# Design review: an antibody Fv against pneumococcal PcsB

The target is the peptidase C51 domain of the *Streptococcus pneumoniae* peptidoglycan hydrolase PcsB: SAAAPVRAKVRPTYSTNASSYPIGECTWGVKTLAPWAGDYWGNGAQWATSAAAAGFRTGSTPQVGAIACWNDGGYGHVAVVTAVESTTRIQVSESNYAGNRTIGNHRGWFNPTTTSEGFVTYIY

The starting Fv: VH: QVQLVQSGAEVKKPGSSVKVSCKASGYTSGEPIDSWVRQAPGQGLEYLGYIIAEYDHTNYNDKFKGRVTITADKSTSTAYMELSSLRSEDTAVYYCARFEFLPGDKESFVWGQGTMVTVSS VL: DVVMTQSPLSLPVTLGQPASISCRSSQSLESSYNPPLLYWFQQRPGQSPRRLIYKASNRDSGVPDRFSGSGSGTDFTLKISRVEAEDVGVYYCMQTFPNSITFGQGTKLEIK

The predicted pose of the binder on its target:
């Protein structure tokens, strides 16, 4: 299995309402699953850039526990990687995939590089 | 349909804490969002926070930061809200409310009966 | 935080006449991912709140069709086409975007 994500620095744990992500949106789903994600990283398409600016590592290789970020030139999409076979075969947990606002594995195994959601980058 | 039953009314002194329970019965989904809202006498509704017990994820209104703690016990289908350092202005009816996303782009939103908490010397 | 402002705060209505309640948010509730996350609740005297409308315009199960919601952006409206005695109570709008859940101040509907 893939190694756990490596963080650039320790973040405080918050039990307050510090998130800017609407309930049922993909960003809310990932913040629920991966509380280490920043509270104000913007739309899904902006998350990789926002995370890099905050000192997180980003890259093109999926890892279990990493945040997958798709940039479609618009609002984008985000999900948490739950399984990896290769760069073209992963599973994720996500919300607001194809309108389904529940958090879960909605796709099974899929190729993250060829989806209509655009170019994929991972946050570690 | 799910029903939410809350613990009974409480009378508390300033400076103390209160813990209100909210037990869900009937059909439940695996990932409900259990929210807490209060209403002071003659006043409007005020959000306190929520928990998603499946992920141990909480969200709190910044106004109550440091005074409110929301927890859940999945084995008993019960959520809890604890408010500390009570003041007279915390006198209110405290409601739990369960929000669920359902198949077919539907939603469920159910309220408990409310718990009166009175803070007086 | 998003501030929700309701108008009017007190709404006396003649039985059988229409009623209209406005809710304005301090910032747009539009999201590219979802319809507006704007909700309407009814609280009859002595009861817990009950959801009437979700996502600005969708009636909840069991809500009479005399209730309708509309609006987008920052301006939303709840209408009752013909007020009945059972409609007495306080009506709240609510939003879940962004940082926290917030409610409007409430509109008290009364039969005059």
């Amino acid at each position: 299995s893939a190694a756990a994500p490596v963080r650039a620095k320790v973040r405080p744990t918050y039990s307050t309402n510090a998130s800017s992500y609407p309930i049922g949106e993909c960003t809310w789903g990932v913040k629920t699953l991966a509380p280490w994600a920043g509270d104000y990283w913007g739309n899904g398409a902006q998350w990789a850039t926002s995370a890099a600016a905050a000192g997180f590592r980003t890259g093109s290789t999926p890892q279990v526990g990493a945040i997958a970020c798709w940039n479609d030139g618009g609002y984008g999409h985000v999900a948490v990687v739950t399984a990896v076979e290769s760069t073209t075969r992963i599973q994720v947990s996500e919300s607001n995939y194809a309108g389904n606002r529940t958090i879960g594995n909605h796709r099974g195994w899929f190729n993250p590089t060829t989806t209509s959601e655009g170019f994929v980058t991972y946050i570690y | 349909q799910v029903q939410l039953v809350q613990s009974g009314a409480e009378v508390k002194k300033p400076g103390s804490s209160v813990k209100v329970s909210c037990k869900a019965s009937g059909y439940t989904s695996g990932e409900p969002i259990d929210s807490w809202v209060r209403q002071a006498p003659g006043q409007g509704l005020e959000y306190l926070g929520y928990i998603i017990a499946e992920y141990d994820h909480t969200n709190y209104n910044d106004k109550f930061k440091g005074r409110v703690t929301i927890t859940a016990d999945k084995s008993t289908s019960t959520a809890y809200m604890e408010l500390s350092s009570l003041r007279s202005e915390d006198t209110a009816v405290y409601y739990c409310a369960r929000f669920e996303f359902l198949p077919g782009d539907k939603e469920s939103f159910v309220w408990g009966q409310g718990t009166m908490v009175t803070v007086s010397s | 935080d998003v501030v929700m402002t309701q108008s009017p705060l007190s709404l006396p209505v003649t039985l059988g006449q229409p009623a209209s309640i406005s809710c304005r948010s301090s910032q747009s509730l539009e999201s590219s991912y979802n319809p507006p996350l704007l909700y309407w609740f009814q609280q009859r005297p002595g009861q817990s709140p009950r959801r009437l409308i979700y996502k600005a315009s969708n009636r909840d199960s069991g809500v009479p069709d005399r209730f309708s919601g509309s609006g987008s952006g920052t301006d939303f409206t709840l209408k009752i086409s013909r007020v009945e005695a059972e409609d007495v109570g306080v009506y709240y709008c609510m939003q879940t975007f962004p940082n926290s859940i917030t409610f409007g101040q409430g509109t008290k509907l009364e039969i005059k």

Numbering is sequential along each chain; binder residues carry VH or VL, and unprefixed residues are the target's. VH covers a largely hydrophobic patch formed by helical W28, T32 and L33 and loop residues I23 and I103. VL faces more polar loops around S20, E25, Y75 and R101. All structures and outcomes are computed, with no experimental confirmation.

## VH E31Q

In a word, the prediction for VH E31Q is better. Both CDR-H1 side chains lie against I103 and hydrogen-bond to its backbone, so the contacts do not explain the gain. A neutral amide may be cheaper to bury than a carboxylate. This variant becomes the current lead.

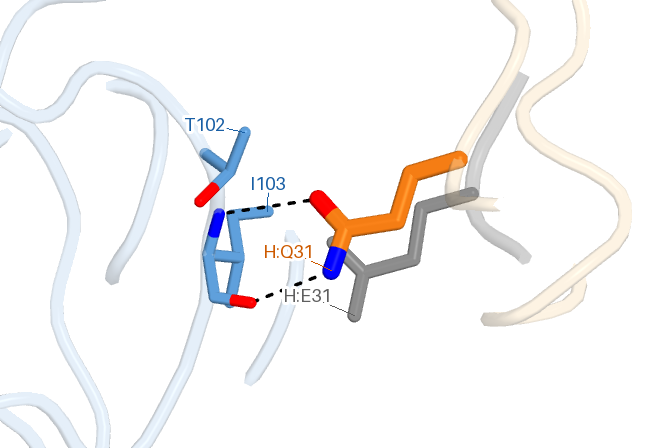
VH E31Q beside T102 and I103, with the old side chain gray, the new orange and target residues blue. Only one of the repeated predictions is pictured each time, with dashes for its possible hydrogen bonds; the description keeps to bonds found in a majority of the models.

## VH Y55F and VL L37Y

Two mutations are made, VH Y55F and VL L37Y, and predicted binding improves. VH F55 keeps the tyrosine's contacts with T32, L33 and I103. Where VL L37 only grazed P22 and I23, VL Y37 rests against P22 and hydrogen-bonds to E25. Either mutation could be responsible, and both carry forward.

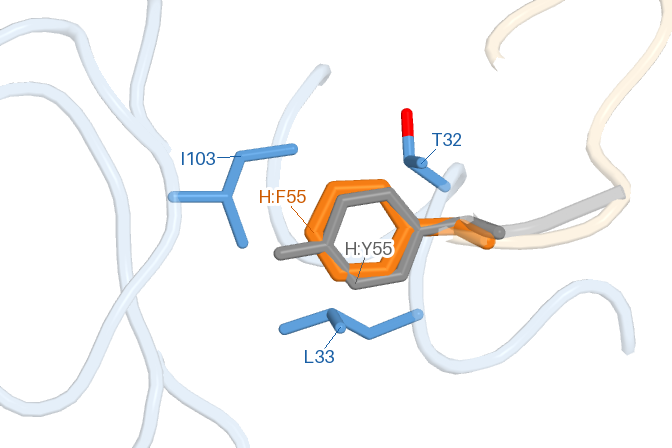
VH Y55F with T32, L33 and I103.

## VH H57Y and VL K55T

Engineered into the current lead, VH H57Y and VL K55T preserve predicted binding. VH Y57 reaches beyond T32 to P35 and hydrogen-bonds to the T16 and A18 backbones, while VL T55 removes a positive charge near R101. These apparent gains bring no net benefit, and neither is kept.

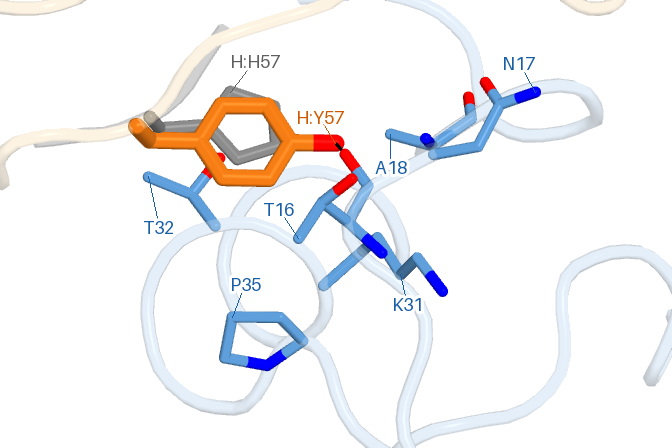
VH H57Y with T16, A18, T32 and P35.

## VH Q31S and VL S31T

Incorporating VH Q31S and VL S31T is predicted to reduce affinity sharply. VH S31 loses the I103 hydrogen bond, probably for lack of reach. VL T31 trades a hydrogen bond to E25 for contact with P22. Either loss could matter, and the lead stands.

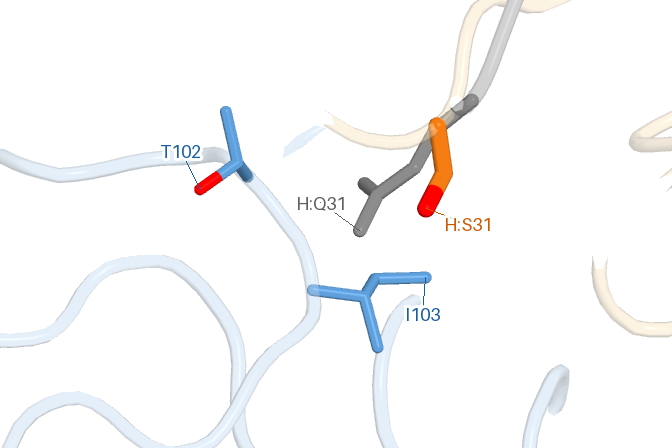
VH Q31S with T102 and I103.

## VL Y33Q

VL Y33Q is evaluated, and the computed call is neutral. In the current lead this tyrosine only skims E25, N96 and R101, and glutamine sits just as loosely by Y75 and N96, so there seems little to lose. The tyrosine stays.

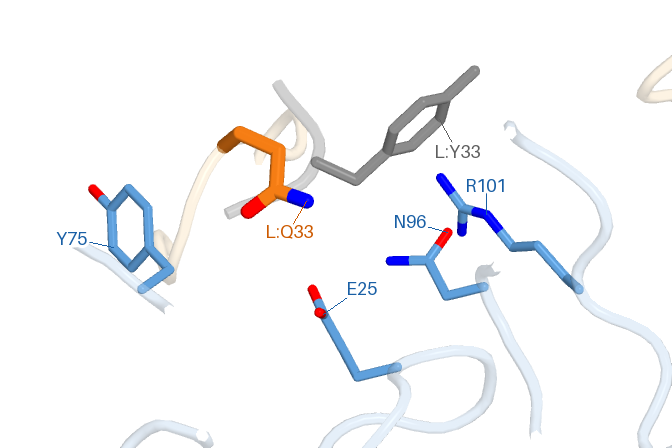
VL Y33Q with E25, Y75, N96 and R101.

## VH Q31F

Summed up briefly, VH Q31F is predicted to be far worse. The Fv can no longer be placed reliably, so its contacts are unknown. Plausibly, a bulky ring that cannot hydrogen-bond fits poorly where glutamine met I103. The mutation is dropped.

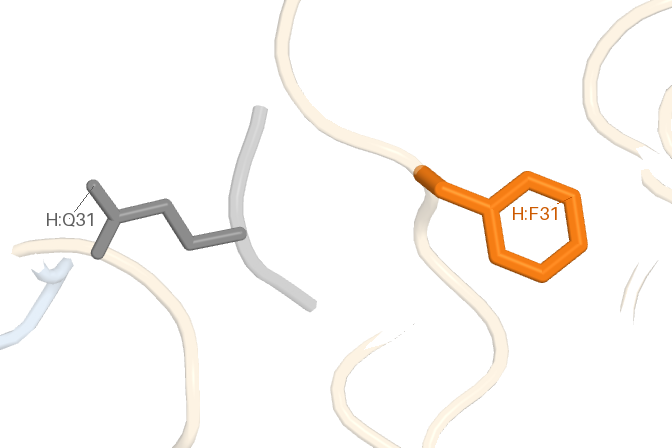
VH Q31F, with the old binder laid onto the new pose and no target residue close enough to draw.

## VH F55Y and VH H57F

The binder takes VH F55Y and VH H57F, and predicted binding declines. VH Y55 keeps the same neighbors, while VH F57 adds A18, K31 and P35. Elsewhere, packing against I103, Y75 and P22 is reduced, suggesting that the Fv sits differently. Neither mutation is retained.

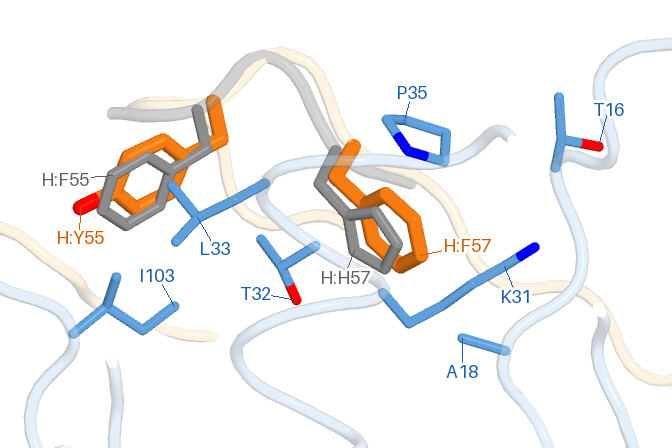
VH H57F and VH F55Y with A18, K31, T32, L33, P35 and I103.

## VL P98T and VL N99S

Built into the current lead, VL P98T and VL N99S slightly tighten predicted binding. The old residues only brushed S19 and S20. VL T98 remains loosely engaged, but VL S99 hydrogen-bonds to the Y21 backbone, and VL T96 gains a backbone-to-backbone bond with I23. CDR-L3 may settle better along this loop. Both mutations join the lead.

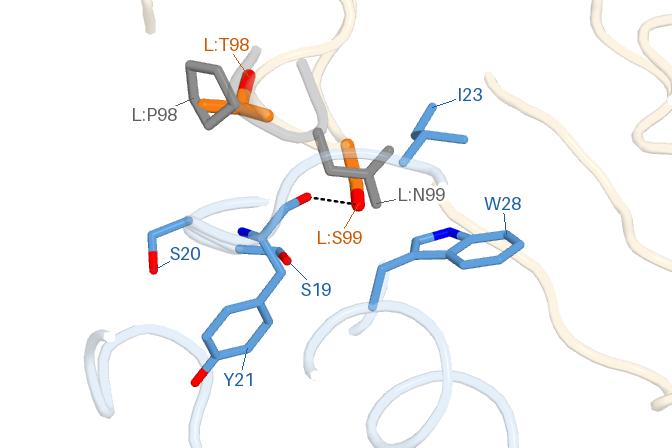
VL N99S and VL P98T with S19, S20, Y21 and I23.

## VH F101I and VL T98L

Incorporating VH F101I and VL T98L is expected to lower affinity. VH F101 spans I23, G24, W28 and R101; isoleucine gives up the first two and picks up T102. VL L98 meets S20, but the VL T96 bond to I23 disappears. A looser hold on I23 may explain the decline, and the lead is unchanged.

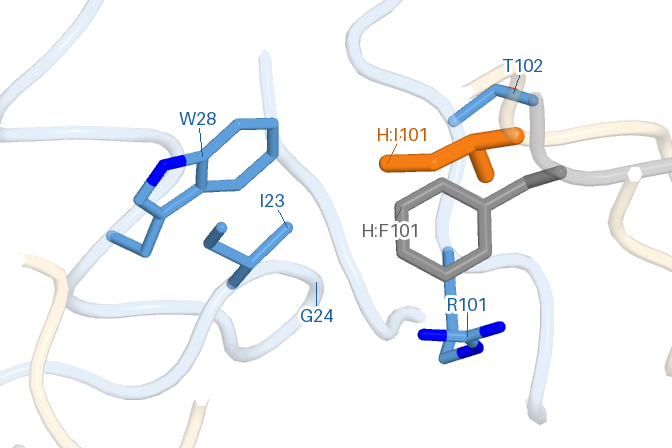
VH F101I with I23, G24, W28, R101 and T102.

## VL Y33W and VL Y37N

For VL Y33W with VL Y37N, the computed call is neutral. VL W33 leaves Y75 for E25, N96, G99 and R101, while the shorter VL N37 loses the E25 hydrogen bond. Gains and losses may cancel, and neither mutation is kept.

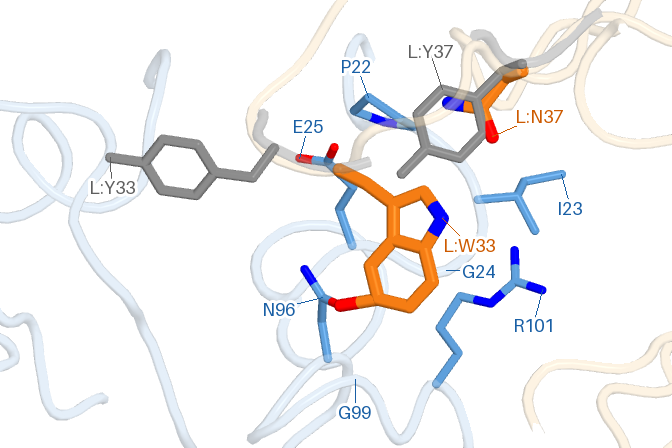
VL Y33W and VL Y37N with P22, E25, N96 and R101, the old binder laid onto the new pose.

## VL N34D and VL S99N

One word covers the prediction for VL N34D and VL S99N: neutral. VL N34 hydrogen-bonds to E25 and R101; aspartate forms a salt bridge with R101, perhaps offset by repulsion from E25. VL N99 bonds to S20 instead of Y21. The lead stands.

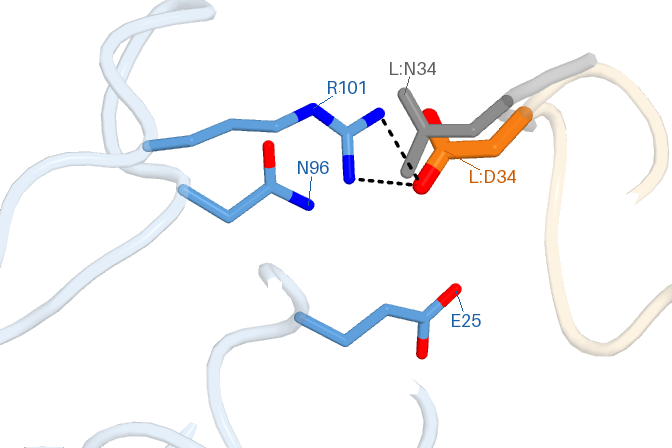
VL N34D with E25, N96 and R101.

## VL S32G and VL N34S

VL S32G and VL N34S are introduced, with essentially no change in predicted binding. Both positions lose their hydrogen bonds to E25, though VL S34 still bonds to R101. Those bonds may contribute little, or new VH Y60 contacts with N17 may compensate. The pair is set aside.

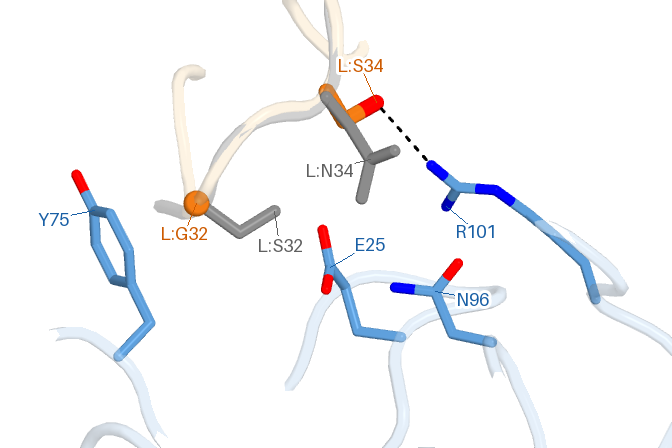
VL N34S and VL S32G with E25, Y75, N96 and R101.

## VL S31T and VL S32G

Placed in the current lead, VL S31T and VL S32G maintain modelled binding. Glycine again gives up the E25 bond, while VL T31 gains a backbone hydrogen bond with Y75 that serine lacked. CDR-L1 appears to accept several arrangements, and the lead stays.

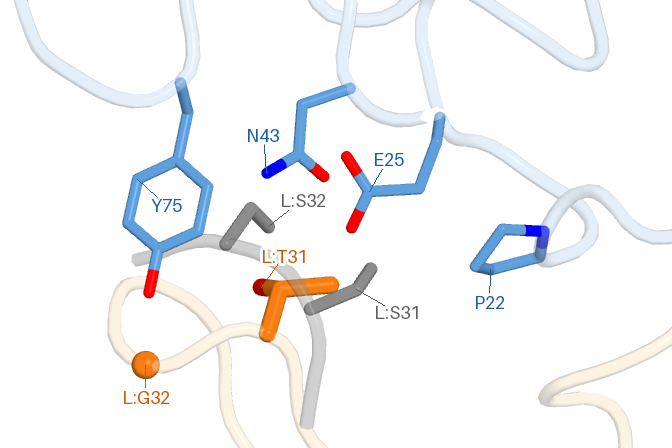
VL S31T and VL S32G with P22, E25, N43 and Y75.

## VH Q31N

Incorporating VH Q31N probably reduces predicted affinity. Asparagine retains both the hydrogen bond and the contact with I103, although VL N34 loses its bond to R101. The shorter amide might reach only by shifting the Fv. Glutamine stays.

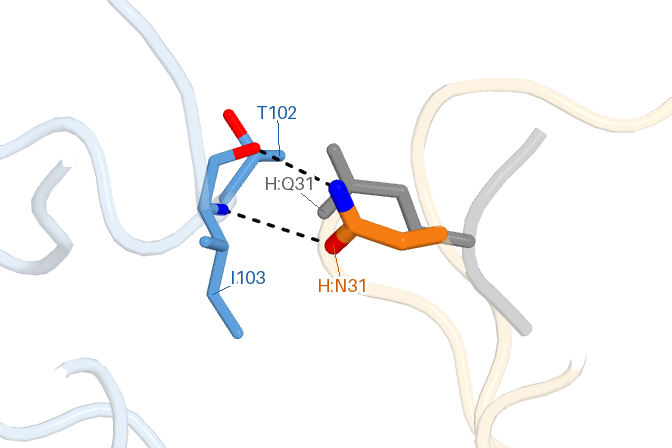
VH Q31N with T102 and I103.

## VH F55Y

VH F55Y is evaluated alone, and the computed call is probably unfavorable. The ring still meets T32, L33 and I103, where its hydroxyl may be costly to bury. This agrees with both paired variants at this position, and phenylalanine stays.

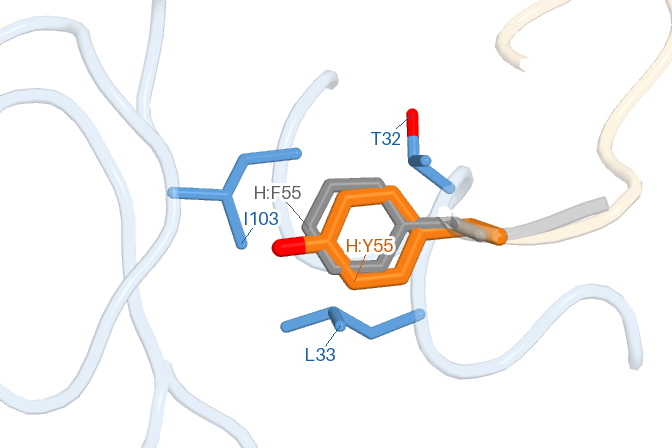
VH F55Y with T32, L33 and I103.

## VH T58N and VH F101S

In a word, VH T58N with VH F101S is predicted to be worse. VH N58 comes only faintly into contact with T16 and N17. VH S101 abandons the ring's contacts with I23, G24 and W28, and VL T96 also releases I23. That lost packing is the likelier cause, though it is not isolated. Neither mutation is kept.

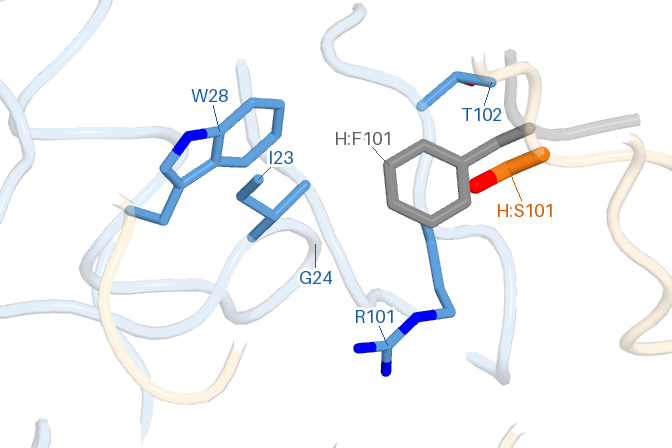
VH F101S with I23, G24, W28, R101 and T102.

## The final design and what the target favors

The best design carries VH E31Q, VH Y55F, VL L37Y, VL P98T and VL N99S: VH: QVQLVQSGAEVKKPGSSVKVSCKASGYTSGQPIDSWVRQAPGQGLEYLGYIIAEFDHTNYNDKFKGRVTITADKSTSTAYMELSSLRSEDTAVYYCARFEFLPGDKESFVWGQGTMVTVSS VL: DVVMTQSPLSLPVTLGQPASISCRSSQSLESSYNPPYLYWFQQRPGQSPRRLIYKASNRDSGVPDRFSGSGSGTDFTLKISRVEAEDVGVYYCMQTFTSSITFGQGTKLEIK

Its interface is confidently modelled, and its predicted binding is far better than the start's.

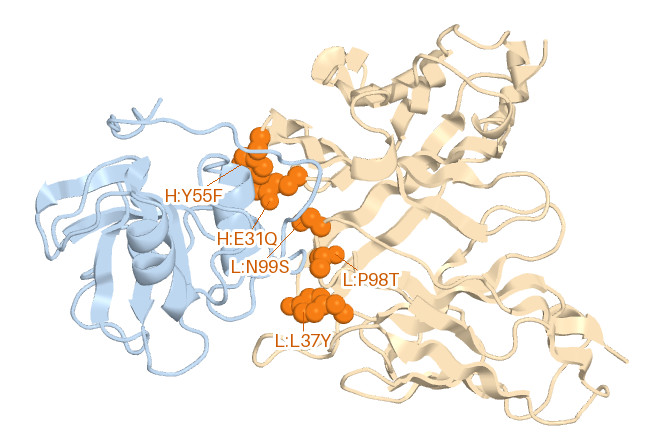
The final complex, target pale blue and binder pale orange, with side chains that differ from the start as orange spheres.

The predictions favor a hydrophobic VH center: VH I33, VH I52 and an aromatic VH F101 around W28, a hydrogen bond to it from VH Y50, and probably phenylalanine over tyrosine at VH 55. The clearest preference is glutamine at VH 31, a long, neutral amide reaching the I103 backbone.

On the polar side, they favor hydrogen bonds from VL Y37 to E25, VL S99 to the Y21 backbone and VL T96 to I23, though this evidence comes from paired mutations. VL 31 to 34 mostly tolerate substitution. The predictions argue against bulky, short or acidic residues at VH 31, against losing the ring at VH 101, and against assuming that extra contacts at VH 57 mean tighter binding.